Biochemist: The target is a DinB-like domain-containing protein from Actinomycetota.

Target sequence: MTHEVIDAYKVSGDRFVSIARASSDADMAKVPAENEWNGAFIVHHMADFEIHFAHRILRLLTEENPEIAGYSEDPYPGNLNYAARDWKTSVQLIEATRKTITDVLSRVDEASLSRPGVHSERGAIKLQDIVKSAANHINAHADQLEAALNS

Starting minibinder: SEEEAALEALEKLLDAIAEAMENGEGIKRRLSERVMRRIAFILRVFPRKSRELEEAYENGEGGMTEEDYEKAYYRLVRTTYEQIEDTLFP

Predicted starting complex, target first:
Amino acid sequence: MTHEVIDAYKVSGDRFVSIARASSDADMAKVPAENEWNGAFIVHHMADFEIHFAHRILRLLTEENPEIAGYSEDPYPGNLNYAARDWKTSVQLIEATRKTITDVLSRVDEASLSRPGVHSERGAIKLQDIVKSAANHINAHADQLEAALNS
Amino acid sequence: SEEEAALEALEKLLDAIAEAMENGEGIKRRLSERVMRRIAFILRVFPRKSRELEEAYENGEGGMTEEDYEKAYYRLVRTTYEQIEDTLFP
């Protein structure tokens, strides 16, 4: 691993997975406050986020200046039935995705981190911006998950 | 400076959120109740992390110099800004 942003991507993923794997069905079901996500919902959101962001990373590595659509997370819990999903499967997806993408990123030239794309709302972006976002985002959810599990 | 830029970026983002809430455009379509609750959580975590960092510095933990503390503080501010932005525009 040769770049700070790739290390952050790996370390943040390891942190989230470690917190989630140490948990139980009972802890995952705890609701911290009215209308707040429980741990299972947080984990499902992160699994769906991982699918989006892994795809973006692959596209930025393989396409010339790809157009990347933003999305809304709001319909996901209802439409994808988060209440019935198995949180352990979501954790496995997050872990496998982070490991796979970290390995891919560790083998690219450093110049590849500057490969450009266009986000529908943010405008011009680089691969490193997406990788950094994935690291920062999962770290925010790791904080949220810790709070939910200990509520 | 890098630290001043990070603080200015956070202030601009908070101003844009406030303007969107008043005018119902732009960022407001991204400010669903769920998104706002997540932003609020990120903002509640910041003071705790800031205090923990300040206390570590004051107690001499890890041999942290004043320069180390300042760099860590502005990294915390920048990370907080980026987490909010990532929440608004996934």

Structural biologist: Every structure and binding outcome here comes from computation, not measurement.

Biochemist: The first trial makes R44N and P90E in the binder. What happens?

Structural biologist: Arg44 grazes target Glu36, while Pro90 rests on target Tyr71 and hydrogen-bonds through its backbone to Arg56 and His119. Predicted affinity decreases, so the starting design remains the baseline. Asn44 has no steady partner. Glu90 keeps proline's contacts but sits near target Glu73, so repulsion may contribute.

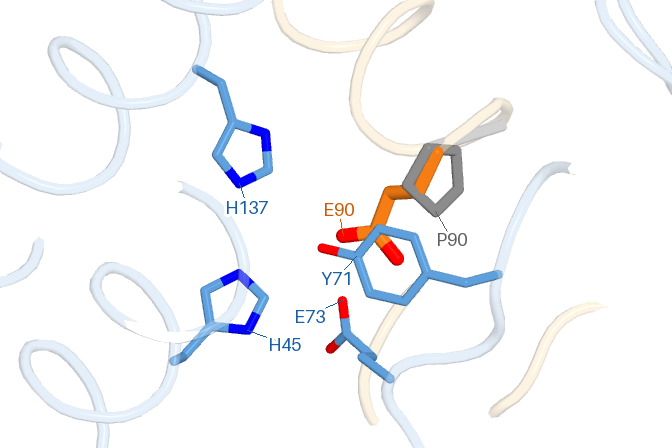
P90E is shown near target Tyr71 and Glu73, with the old side chain gray, the new one orange and target residues blue. Dashes in these pictures mark polar contacts in a single prediction; a bond that most other predictions lack is treated as absent in the text.

Biochemist: What about R38Q?

Structural biologist: Arg38, in helix 3, lies against target Trp37, salt-bridges Glu73 and hydrogen-bonds to His137 and His141. The mutant is predicted to bind more tightly and becomes the baseline. Gln38 keeps only the packing and hydrogen bond with His141. Perhaps a smaller, neutral side chain fits better beside the histidines, though the contacts alone don't explain the gain.

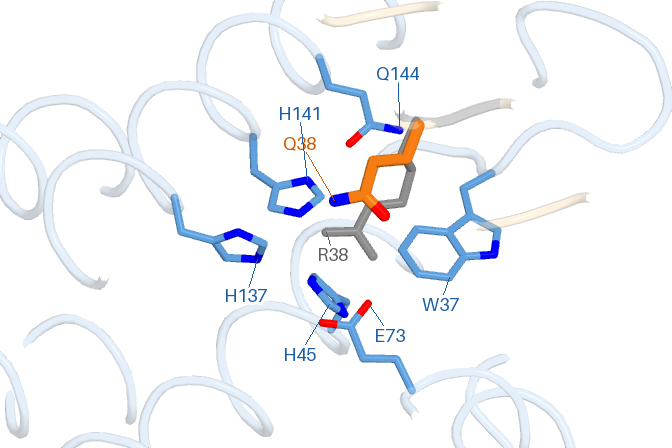
R38Q is shown with target Trp37, Glu73, His137 and His141.

Biochemist: And R29I?

Structural biologist: Arg29, in helix 2, now only brushes target Glu121. The mutation is predicted to be neutral and isn't kept. Ile29 makes no lasting contact, suggesting this position contributes little.

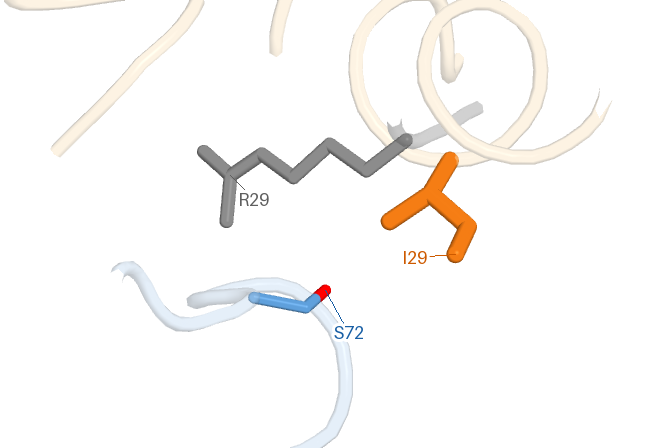
R29I is shown near target Ser72, with the old binder overlaid on the new pose.

Biochemist: How do R34K, F41K, E82K and F89L fare together?

Structural biologist: Arg34 touches target Trp37 and salt-bridges Glu73 and Asp74; Phe41 covers target Asp143, Gln144 and Ala147. Glu82 engages target Lys132 and Asn136, and Phe89 lies against target Glu121 and Arg122. Predicted affinity decreases sharply, and the baseline stands. No reliable bound arrangement emerges. Reversing the charge beside Lys132 or losing aromatic packing could be responsible, but neither is isolated.

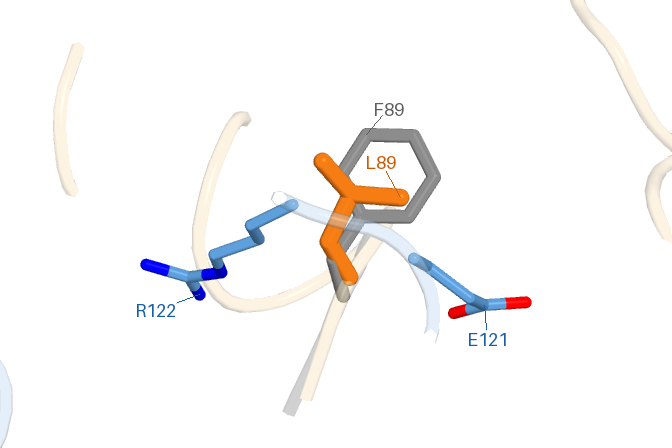
F89L is shown with target Glu121 and Arg122.

Biochemist: What do A18V and K49R do?

Structural biologist: Ala18 has no steady target contact, and Lys49 salt-bridges target Asp143. Predicted affinity is essentially unchanged, so neither is adopted. Val18 stays out of contact. Arg49 keeps the bridge but approaches target Arg15, whose like charge may offset any benefit.

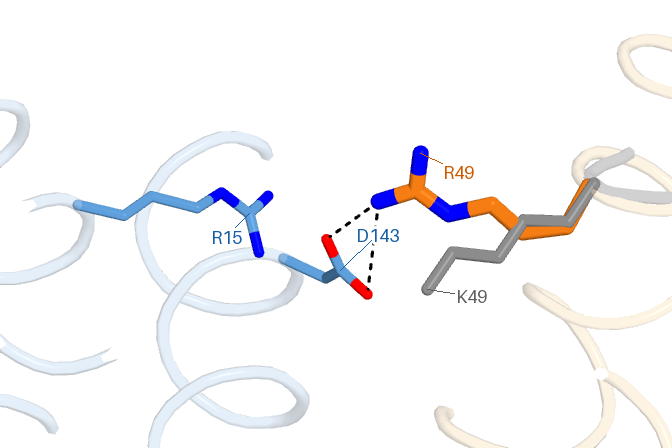
K49R is shown with target Arg15 and Asp143.

Biochemist: And S32H?

Structural biologist: Ser32, in a binder loop, hydrogen-bonds to target Asp74. This version is predicted to bind more weakly and is dropped. His32 leans on Asp74 without that bond, and binder Gln38 loses its bond to target His141. A small hydroxyl probably suits this carboxylate better than a ring does.

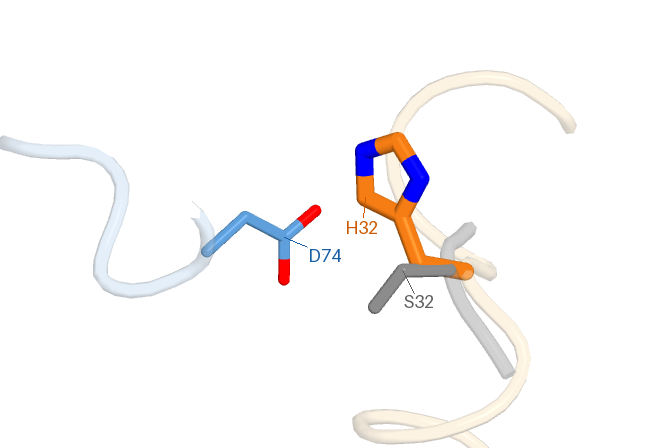
S32H is shown beside target Asp74.

Biochemist: What comes of F41M with D86A?

Structural biologist: Phe41 spans target Asp143, Gln144 and Ala147, while Asp86, in helix 4, salt-bridges target Arg122 and hydrogen-bonds to Ser133. The pair is predicted to be deleterious, leaving the baseline in place. Met41 reaches only Gln144, and Ala86 merely touches Ser133. Either the reduced packing or the lost polar bonds could account for it.

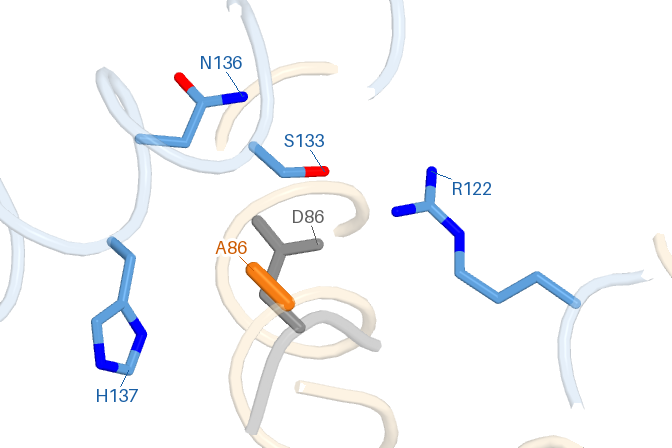
D86A is shown with target Arg122, Ser133, Asn136 and His137.

Biochemist: How about K49S with F89L?

Structural biologist: Lys49 pairs with target Asp143; Phe89 sits against target Glu121 and Arg122, its backbone bonding to the latter. The design is predicted to bind far more weakly and is discarded. Leu89 preserves those contacts, but Ser49 loses Asp143, and binder Gln38 again loses its hydrogen bond to target His141. Serine may be too short, although leucine could also pack less well.

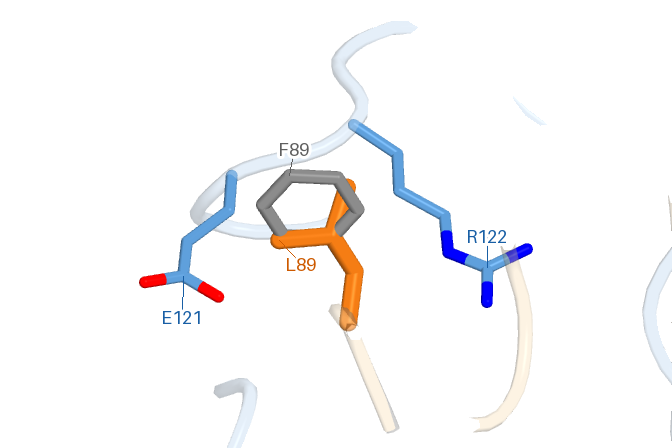
F89L is shown beside target Glu121 and Arg122.

Biochemist: What does R78L do?

Structural biologist: Arg78, in helix 4, sits near the similarly charged target Lys132. Predicted affinity holds about level, so the baseline stays. Leu78 removes the like-charge pairing without adding a contact, which suggests that any repulsion costs little.

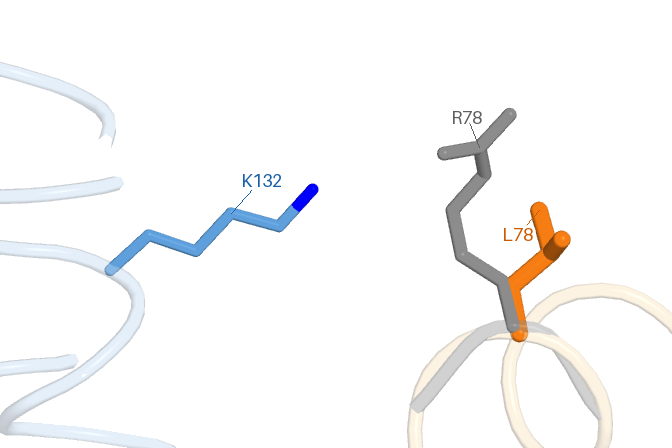
R78L is shown near target Lys132.

Biochemist: And Y81L with E85Y?

Structural biologist: Both lie in helix 4. Tyr81 has no stable target partner, and Glu85 bonds through its backbone to target Arg122. Predicted affinity increases, and both mutations join the baseline. Leu81 remains out of contact, while Tyr85 packs against Arg122, which binder Phe89 no longer does. An aromatic ring beside arginine plausibly helps, but the trial doesn't separate the mutations.

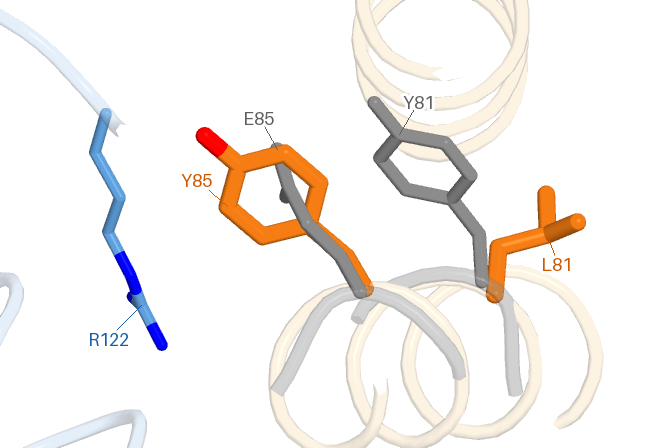
E85Y and Y81L are shown with target Arg122.

Biochemist: What happens with T79N and D86N?

Structural biologist: Thr79 skims target Asn136, and Asp86 holds target Arg122 and Ser133. The combination is predicted to be deleterious and isn't carried forward. Asn79 still only skims Asn136. Asn86 hydrogen-bonds to both of aspartate's partners but cannot form the salt bridge. Together with the D86A trial, this suggests the negative charge matters, though neither mutation is tested alone.

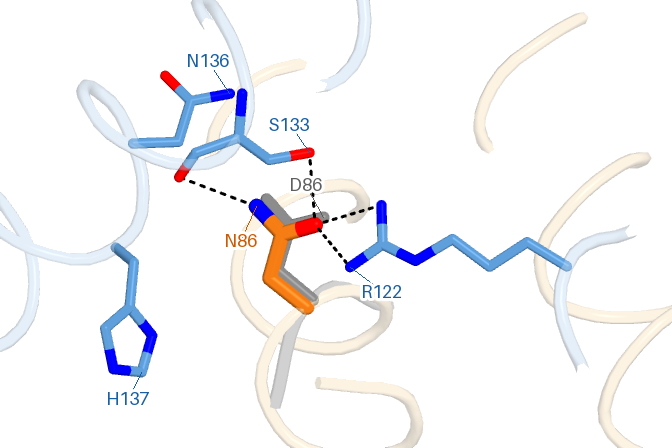
D86N is shown with target Arg122, Ser133, Asn136 and His137.

Biochemist: What about A5E, M21A, E33P and K49R?

Structural biologist: Ala5 and Met21 in helix 1 and Glu33 in helix 3 lack steady target contacts; Lys49 bridges to target Asp143. The set is predicted to be beneficial and becomes the baseline. Of the new residues, only Arg49 engages the target, bridging Asp143 near Arg15. Binder Arg34 and Pro90 also regain contacts with target Glu73. Since K49R appears neutral alongside A18V, the others may act through the binder's shape, but the cause is unclear.

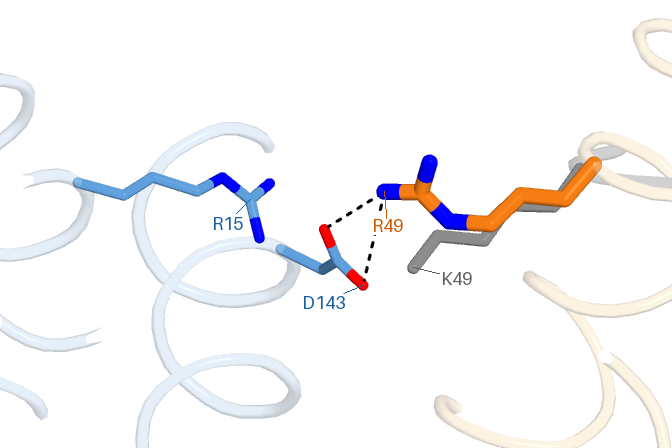
K49R is shown near target Arg15 and Asp143.

Biochemist: And R49H?

Structural biologist: Arg49 pairs with target Asp143, close to Arg15. This mutation is predicted to be neutral, so arginine stays. His49 hydrogen-bonds to Asp143 and avoids the like-charge pairing. A polar link to Asp143 apparently suffices, even without a salt bridge.

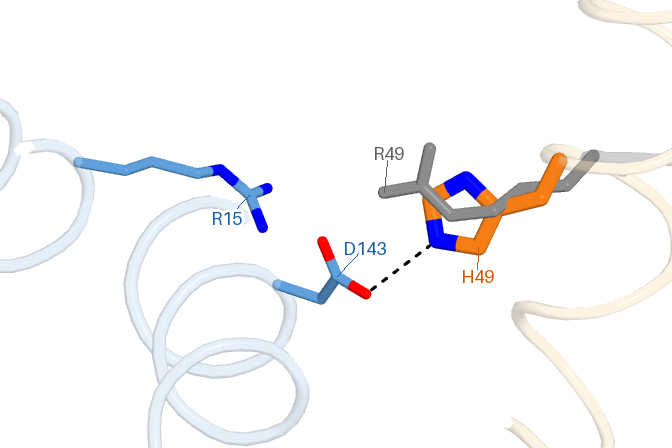
R49H is shown with target Arg15 and Asp143.

Biochemist: How do R37H and Y85D fare?

Structural biologist: Arg37, in helix 3, rests on target Asn35, and Tyr85 on target Arg122. Predicted affinity decreases greatly, and both are rejected. His37 still touches Asn35, and Asp85 forms a salt bridge with Arg122. That bridge may be a poor replacement for the ring's broad surface, though His37 could share the blame.

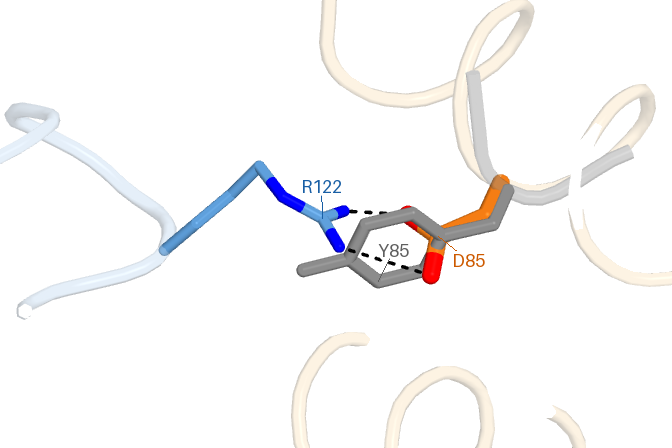
Y85D is shown beside target Arg122.

Biochemist: What do R30Y, S32Y, R78F and Y85T do?

Structural biologist: Arg30 salt-bridges target Glu121 and bonds to the backbone of target Tyr71. Ser32 bonds to target Asp74, Arg78 neighbors target Lys132, and Tyr85 lies on target Arg122. This design is predicted to bind much more weakly, so the baseline holds. Tyr30 offers only a hydrogen bond to Glu121, while Tyr32, Phe78 and Thr85 pack against Asp74, Lys132 and Arg122, respectively. Binder Glu82 loses its bonds to target Lys132 and Asn136. The lost polar contacts probably outweigh new ones elsewhere, but no single mutation can be blamed.

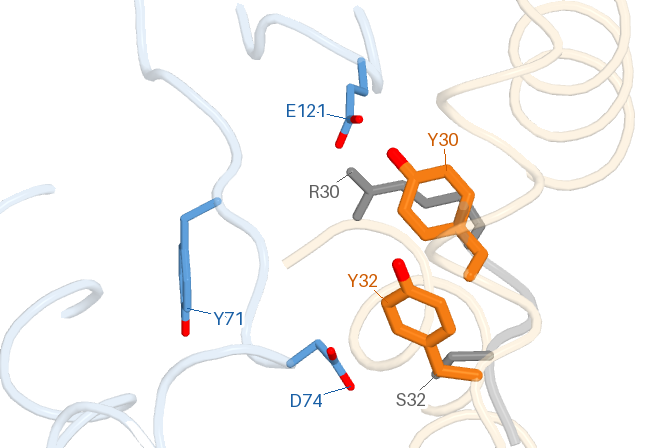
R30Y and S32Y are shown with target Tyr71, Asp74 and Glu121.

Biochemist: Which design is best overall?

Structural biologist: The one carrying A5E, M21A, E33P, R38Q, K49R, Y81L and E85Y. It is predicted to bind far more tightly than the start, with a confidently modelled interface.

Its sequence: SEEEEALEALEKLLDAIAEAAENGEGIKRRLSPRVMRQIAFILRVFPRRSRELEEAYENGEGGMTEEDYEKAYYRLVRTTLEQIYDTLFP

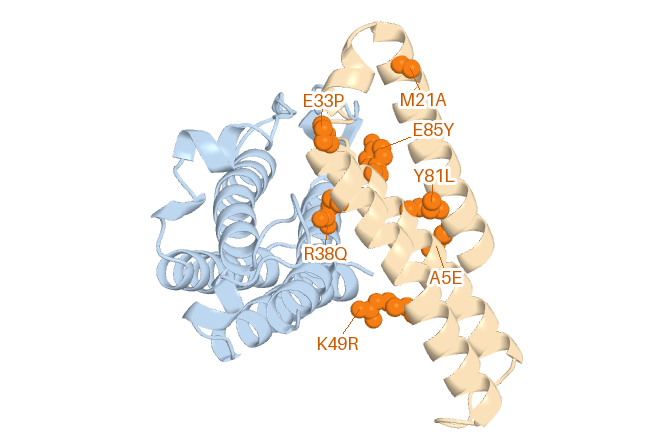
The final complex is shown with the target pale blue, the binder pale orange and side chains that differ from the start as orange spheres.

Biochemist: So what does this target want from a binder?

Structural biologist: The predictions favor matched charges around a few aromatic contacts. Binder Arg30 and Arg34 meet the target's acidic Glu121, Glu73 and Asp74, with small, polar Ser32 also bonding to Asp74. Along helix 3, they favor glutamine over arginine at 38 beside target His141, the only gain traced to a single mutation. They also favor phenylalanine at 41 across target Asp143, Gln144 and Ala147, and a hydrogen-bond donor at 49 long enough to reach Asp143.

In helix 4, acidic Glu82 and Asp86 pair with target Lys132 and Arg122, Gln83 bonds to target Asn136, and Tyr85 lays a ring against Arg122. The binder's tail adds Phe89 on target Glu121 and Pro90 on target Tyr71.

The predictions disfavor rings at binder position 32. On the less certain evidence of combined mutations, they also disfavor losing the charge at 30, 82 or 86, losing the ring at 41, 85 or 89, serine at 49, and an acid at 90 beside target Glu73.